Mutations in a minibinder against the Sesamum Gag-pol polyprotein

The target was the Gag-pol polyprotein from Sesamum, and the sequence used may be one domain of it.

Target sequence: MSKNPLTAILEANIFNGTNYNDWLQNLRIVLDFENQTYVLDRSLPRALPEESTHEERLTFEKWLEDNRKVRSIVLRSMTNDIQKQYDRHDDVQSIMLRMSQIYAVPDQHIRYAATKAFFGTKMIEGSSVQEHGVKMLSLMEKLKDLKANLEKETYIDVILQSLPPSFDSFIMNYNMNGLDKDFHELINMFSRVRGND

Starting binder sequence: MDERLREALEEIVEYAKRNSNSKEVLKYGLEKQAEYAQEIDDNGEDLSDEDQEVLYALSLEFQILYNDEDDEDSVSEFAENLQILLQ

Predicted structure:
């Protein structure tokens, strides 16, 4: 049972080894409300220089407290097996560095893979057009989220070209009538043509 | 490529060729990745740029397999993509 929306965000995406990028995005949202996201990105100094100002000392002490709190949040937001792996690091930035080396996927790699899949996926004749349509929409949404800068018309053209020859008459009719459907309407139209999905 | 990482990938690919159950393959693969991660962390090692790129690709393939676990072809596609990394 979630006590507030921020806790619900983390509970919905417990880190299990397969979801690092989504988990980290949610973690940053949660920490941002408390102005604690900096703890993920900056290493703790080993010690303050003796010549530190009062302001620098207050900042360091806040950093130590924020690190302790964020560390607890990070570890509790992952499965027990993974938690045990990182439990030995006191510094949150060290945990994040070690996790990112293993589990992270840079947005560029995700965009490259989604682009390759979106332009290269073809529906096999006779397979489920509904499942194919859902797959193509998922790839399109991933590309949009990664700001691939493609026009709506390009997305539609690729989706239409992924269909097997049994859809050629549908594609011709769609283009001749200048149809301009949203993507979900388009997928529904595919299913009506097939009738056996 | 680090020999330990190569061995982990080879074991995962061999397992995926013998087992078409995506949940079992994912569990096996994540365990092999965790073993490698533990060793790197224990030794305080930094990854080379080449090894980092391999891990990016491996982690991406785990994400895809997890999201497509109900797809009958997901394990064979996973194995094919990992095999490319070994070349």
């Amino acid at each position: 049972m979630s006590k507030n929306p921020l806790t619900a965000i983390l509970e919905a995406n417990i880190f299990n080894g397969t979801n690092y990028n989504d988990w980290l995005q949610n973690l940053r949202i949660v920490l941002d409300f408390e102005n604690q996201t900096y703890v993920l990105d900056r290493s703790l100094p080993r010690a303050l220089p003796e010549e530190s100002t009062h302001e620098e000392r207050l900042t360091f002490e806040k950093w130590l407290e924020d690190n302790r709190k964020v560390r607890s949040i990070v570890l509790r937001s992952m499965t027990n097996d993974i938690q045990k792996q990182y439990d030995r690091h006191d510094d949150v930035q060290s945990i994040m560095l070690r996790m990112s080396q293993i589990y992270a996927v840079p947005d560029q790699h995700i965009r490259y893979a989604a682009t390759k899949a979106f332009f290269g996926t073809k529906m096999i004749e006779g397979s489920s057009v509904q499942e194919h349509g859902v797959k193509m929409l998922s790839l399109m949404e991933k590309l949009k989220d990664l700001k691939a800068n493609l026009e709506k018309e390009t997305y539609i053209d690729v989706i239409l070209q992924s269909l097997p020859p049994s859809f050629d008459s549908f594609i011709m009719n769609y283009n001749m009538n200048g149809l301009d459907k949203d993507f979900h309407e388009l997928i529904n139209m595919f299913s009506r043509v097939r009738g056996n999905d | 490529m680090d020999e330990r990482l190569r061995e982990a990938l080879e074991e995962i690919v061999e397992y995926a060729k013998r087992n078409s159950n995506s949940k079992e393959v994912l569990k096996y693969g994540l365990e092999k990745q965790a073993e490698y991660a533990q060793e790197i962390d224990d030794n305080g090692e930094d990854l080379s740029d080449e090894d980092q790129e391999v891990l990016y690709a491996l982690s991406l393939e785990f994400q895809i397999l997890y999201n497509d676990e109900d797809d009958e072809d997901s394990v064979s596609e996973f194995a094919e993509n990992l095999q490319i990394l070994l070349q």

Every structure and every effect on binding described here was predicted by computation, not measured.

Step 1. I40M+Q63E+Y66F made the starting design much less likely to bind, by the model. Binder I40, in helix 2, had made a backbone hydrogen bond to target R98, while Q63 and Y66, in helix 3, had rested against target T18. The variant could not be placed reliably on the target, so no new contacts were available to show which mutation was responsible. The starting design remained the current lead.

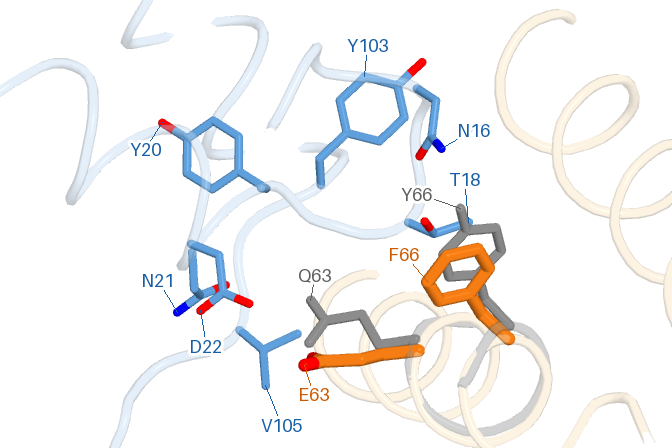
Q63E+Y66F near target T18, N21 and Y103, with the variant laid onto the earlier pose, old side chains in gray, new ones in orange and target residues in blue. Each close-up shows one of several predicted models, with close polar atoms joined by dashes; the text goes by what most predictions agree on, which may be fewer bonds.

Step 2. With Q33K+L47S, predicted binding became far less likely, and the pair was dropped. Binder Q33, in helix 2, had hydrogen-bonded to the backbone of target I102 and lain against I102 and Y103, and binder loop residue L47 had covered target Q101. No dependable pose emerged. A charge beside hydrophobic target residues and the loss of nonpolar surface in the loop were both plausible causes.

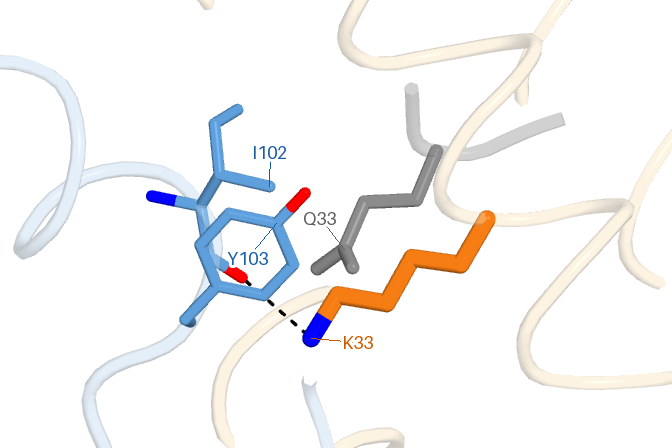
Q33K beside target I102 and Y103.

Step 3. The model rated A37V+E53V+L55M much less likely to bind than the current lead, which was kept. In helix 2, binder A37 had sat against target I102. In helix 3, E53 had hydrogen-bonded to target H109, and L55 had only grazed target Q101 and I102. The variant's position was uncertain. Branched valine may have crowded a site that fitted a methyl group, but its effect could not be separated from the others.

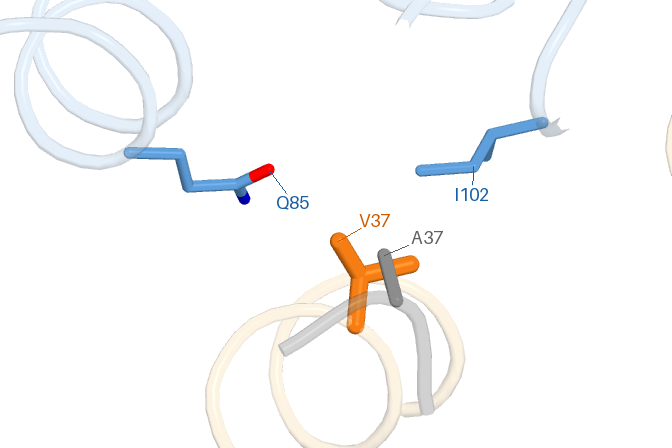
A37V with target Q85 and I102.

Step 4. A37Y+Y56V lowered the predicted likelihood of binding and was not retained. It put a large ring where binder A37 had met target I102, and removed the ring of binder Y56, which had extended from helix 3 across target A104, P106 and H109. Crowding at one site or lost packing at the other could explain the result, though there was no reliable pose to confirm either.

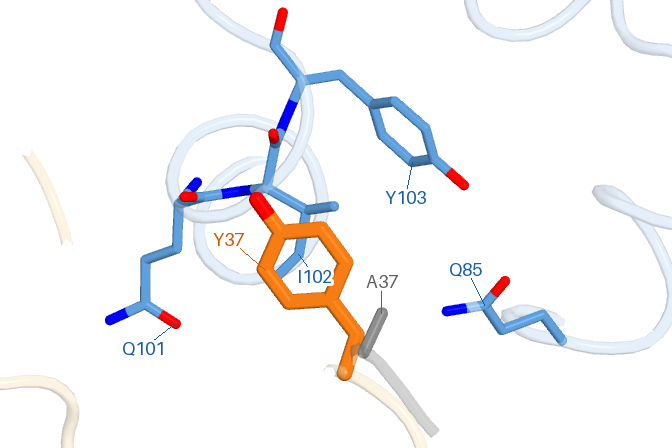
A37Y near target Q85, Q101, I102 and Y103, with the variant laid onto the earlier pose.

Step 5. L30Y+A37Q+D42E, all in helix 2, was also less likely to bind in the model and was discarded. Binder L30 had contacted target G17, A37 had contacted target I102, and D42 had formed a salt bridge with target R88. Each replacement was larger than the original, suggesting a steric cost, but the complex was too uncertain to locate one.

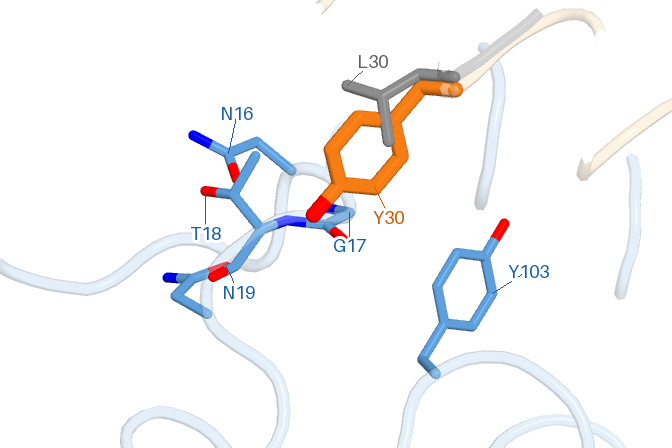
L30Y near target G17, T18 and Y103, with the variant superimposed on the earlier pose.

Step 6. A34S made the design much more likely to bind, by the model, and this variant became the current lead. Binder A34, in helix 2, had scarcely reached target Q85, whereas serine formed a hydrogen bond with it. Binder L26 lost its contact with target T18. As the only mutation, A34S accounted for the gain, probably because its hydroxyl gave the glutamine amide a partner while adding little bulk.

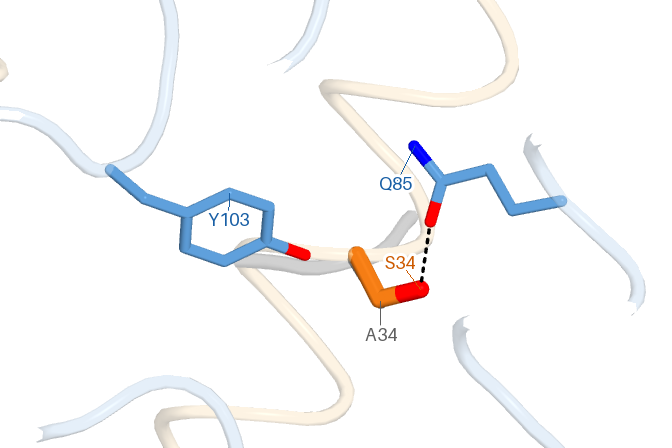
A34S with target Q85 and Y103.

Step 7. Binding was predicted to be less likely after A37M+L47T, so the current lead stood. The binder adopted a different pose, in which M37 lay against target A8, E11 and A12 instead of I102. Binder T47 had no stable partner, where leucine had met target Q101. Methionine may have been too long for the original site, although the loop mutation could also have contributed.

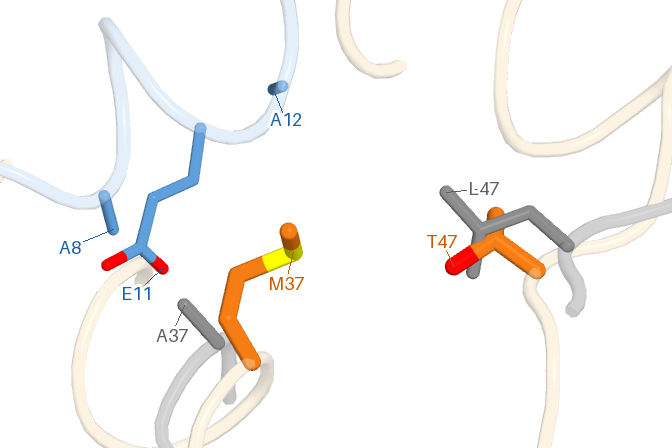
A37M+L47T with target A8, E11 and A12, the old binder laid onto the new pose.

Step 8. D41T+D42W+D71W left the modelled likelihood of binding about the same and was not carried forward. In helix 2, binder D41 had made a hydrogen bond to target H89 and a salt bridge to R98; threonine instead packed against target Y86 and R98. Binder W42 gave up aspartate's salt bridge to target R88, but lay against Q85 and R88 and hydrogen-bonded to the backbone of K84 and Q85. In a binder loop, D71 had only brushed target K135, whereas tryptophan reached target K116, G120 and T121, hydrogen-bonding to the last. Binder L26 regained target T18, while binder I40 and Q52 lost their hydrogen bonds to target R98 and Q101, respectively. The new contacts appeared roughly to offset the lost ones.

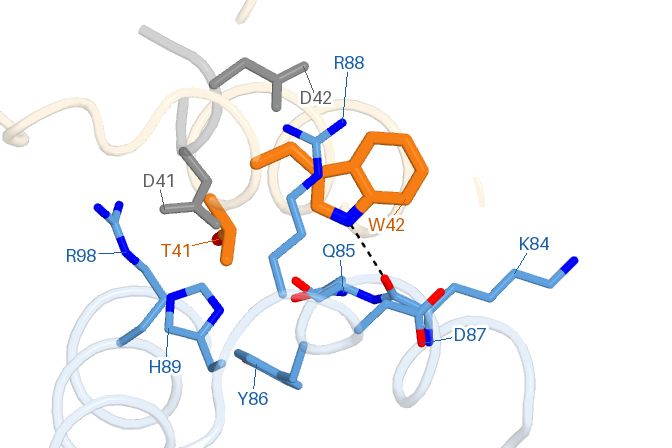
D41T+D42W among target K84, Q85, Y86, R88, H89 and R98.

Step 9. By the model, Y56W+L60V was far less likely to bind, and it was rejected. Binder W56 kept tyrosine's contacts with target P106 and H109, added V105 and hydrogen-bonded to the backbone of A104. Binder L60 had reached target V105 and A113, but the shorter valine met only target H109. The hydrogen bonds from binder E53 to target H109 and from binder S59 to the target I102 backbone also disappeared. Together the mutations seemed to disturb the seating of helix 3, despite conserving aromatic and aliphatic character.

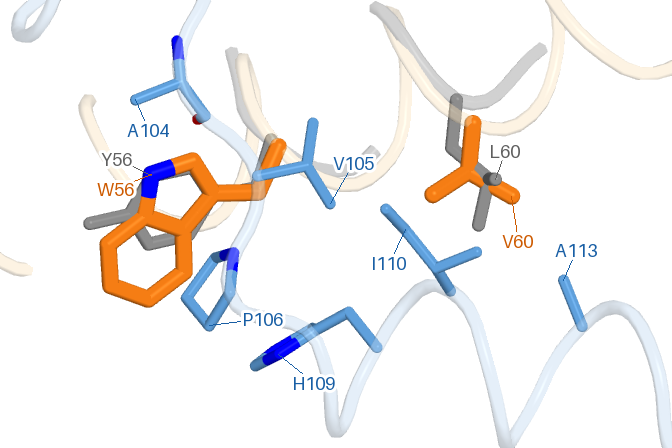
Y56W+L60V with target A104, V105, P106, H109 and A113.

Step 10. I40L+Y66R raised the predicted likelihood of binding and joined A34S in the current lead. Binder Y66 had simply rested on target T18; arginine kept that contact and hydrogen-bonded to both the threonine's side chain and its backbone. Binder L40 lacked isoleucine's backbone hydrogen bond to target R98 and only skimmed target I102, while binder L26 returned to target T18. The long, hydrogen-donating arginine seemed well suited to this target loop, but neither mutation was tested alone.

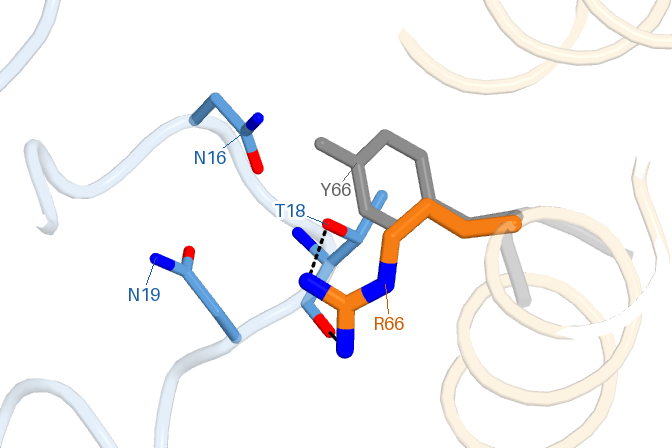
Y66R with target N16, T18 and N19.

Step 11. Q33F+E53D+R66K produced a design that the model found much less likely to bind, and the current lead was unchanged. No trustworthy pose was obtained. Phenylalanine could not reproduce the side-chain hydrogen bonding of binder Q33, which had engaged the target I102 backbone. Aspartate shortened the side chain that had reached target H109, and lysine offered target T18 fewer donors than arginine. Any of these could have contributed.

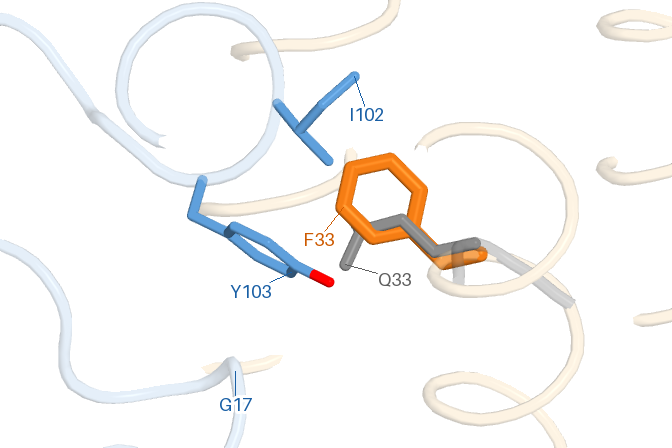
Q33F near target G17, I102 and Y103, with the variant laid onto the earlier pose.

Step 12. D46E made no appreciable difference to predicted binding and was not adopted. Binder loop residue D46 had no persistent target contact, and the longer glutamate only just reached target Q101. Elsewhere, binder D41 stopped packing against target R88. The result was consistent with a charge-conserving change at the edge of the interface.

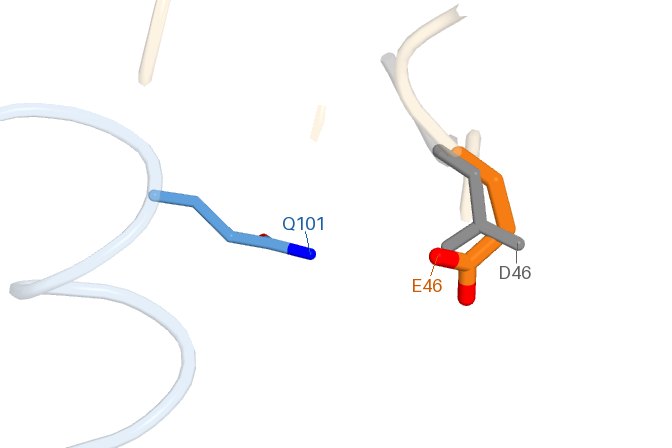
D46E beside target Q101.

Step 13. The Y56D variant was less likely to bind, according to the model, and tyrosine was retained. Of the ring's partners, target A104, P106 and H109, aspartate kept only P106, and binder E53 lost its hydrogen bond to target H109. A new salt bridge between binder D68 and target K135 did not compensate. This single mutation suggested that the patch favored the broad surface of tyrosine over a small, charged group.

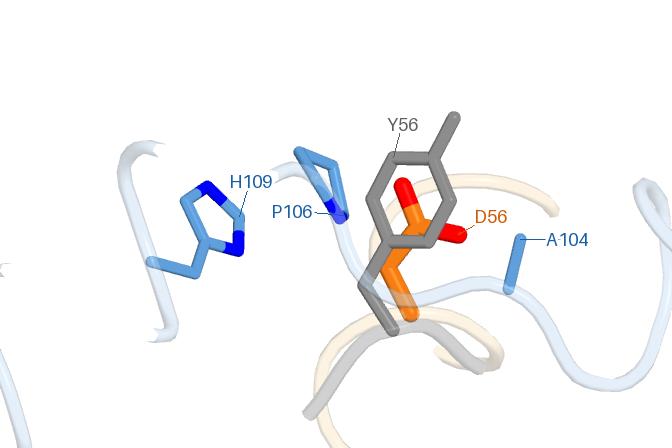
Y56D with target A104, P106 and H109.

Step 14. L30Q reduced the computed likelihood of binding and was set aside. Binder L30 had spanned target G17 and T18, but glutamine touched only T18, and binder L26 lost its contact with that threonine. New contacts from binder L60, Q63 and R66 to target I110, N21 and N19, respectively, did not make up the difference. Nonpolar leucine probably fitted the exposed backbone at the glycine better than an amide did.

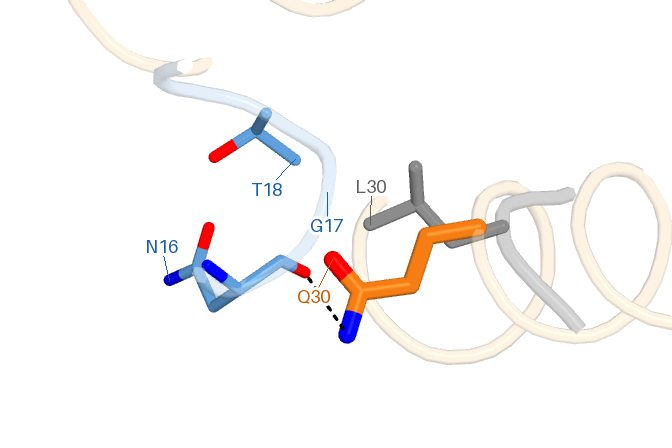
L30Q with target N16, G17 and T18.

Step 15. The model judged L9I+L47V+N67D more likely to bind, and all three mutations entered the current lead. Binder N67, in helix 3, had lacked a stable partner, whereas aspartate formed a salt bridge with target K142. Binder V47 preserved leucine's contact with target Q101, and position 9, in helix 1, had no lasting target contact before or after. Binder D71 also paired with target K135, and binder L60 gained target I110. Charge pairing with the lysines was a plausible explanation, though N67D was not isolated.

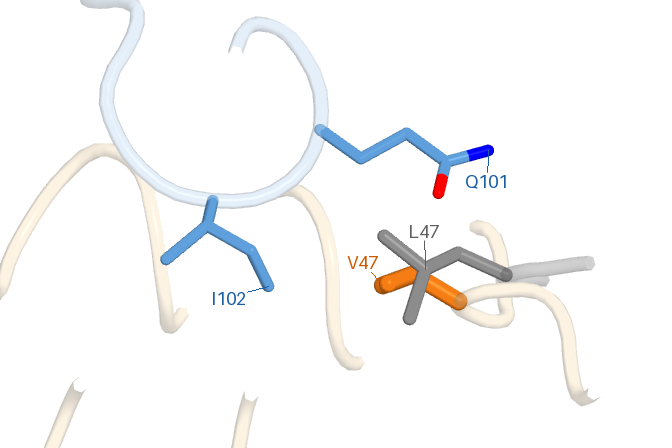
L47V beside target Q101 and I102.

Step 16. D46E, repeated on the new current lead, left the design about as likely to bind in the model and was not kept. Here binder D46 had formed a salt bridge with target R98, which glutamate exchanged for a marginal contact with target Q101. Binder E45 lost its backbone hydrogen bond to target R98, and binder Q38 came against target Q85. The loop's links to R98 therefore appeared dispensable.

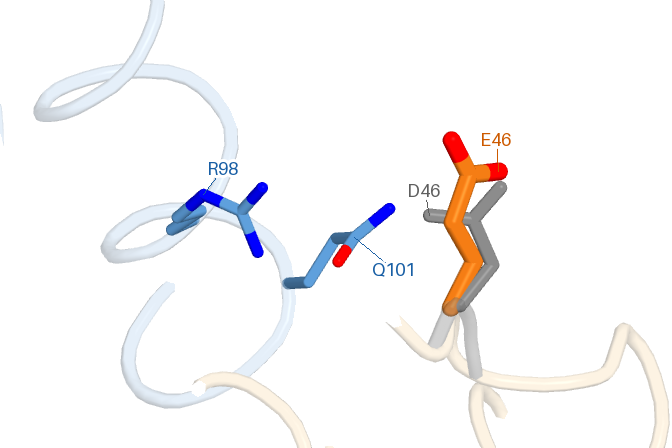
D46E with target R98 and Q101.

Step 17. With E45L+F62D, the predicted chance of binding was essentially unchanged, and the current lead stayed. Binder L45 retained the loop's backbone hydrogen bond to target R98, which needed no particular side chain. In helix 3, binder F62 had grazed target T18, and aspartate had no stable partner. Binder Q33 lost its contacts with target I102 and Y103, but binder Y36 and S59 packed against those residues, respectively, which may have compensated.

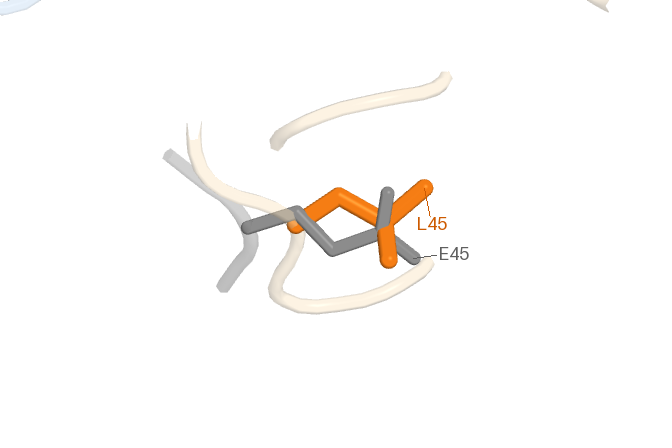
E45L, with no target residue close enough to be drawn.

The best design overall came from step 15 and carried L9I+A34S+I40L+L47V+Y66R+N67D. By the model, it was much more likely to bind than the starting design, and its interface was predicted with confidence.

Final binder sequence: MDERLREAIEEIVEYAKRNSNSKEVLKYGLEKQSEYAQELDDNGEDVSDEDQEVLYALSLEFQILRDDEDDEDSVSEFAENLQILLQ

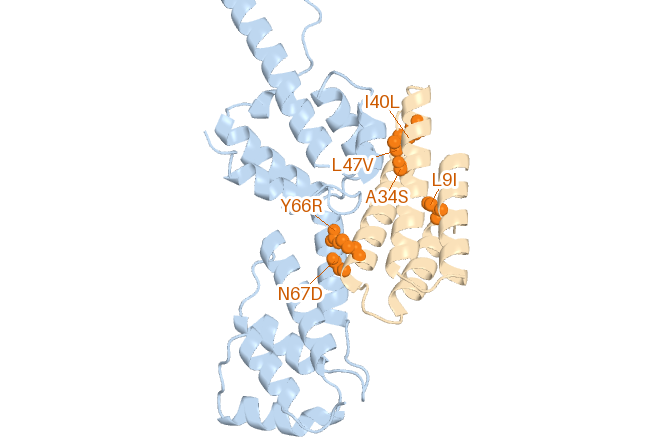
The whole final complex, with the target in pale blue, the binder in pale orange and side chains that differ from the start as orange spheres.

The predictions favored a binder whose helices 2 and 3 fitted closely against target Q101 to A113. On the binder, this meant tyrosine at 56 against target A104, P106 and H109, with leucine at 60 alongside and a nonpolar residue at 47 against target Q101. Binder Q33, Q52 and S59 hydrogen-bonded to the target backbone, and binder E53 to target H109. Of these positions, only 56 was tested alone.

Around this core, the clearest preferences were for a small hydrogen-bonding serine at binder position 34, facing target Q85, and for leucine at 30, against target G17 and T18. Combined mutations also supported arginine at 66 for target T18 and aspartate at 67 for target K142. Binder D41 and D42 complemented target R88 and R98, although a variant with added packing did about as well without them.

The predictions disfavored aspartate at binder position 56 and glutamine at 30. Every variant that enlarged A37, replaced Q33 or E53, or made position 47 polar was also predicted to be less likely to bind, as was Y56W+L60V. Those changes always came in combination, so their individual costs remained uncertain.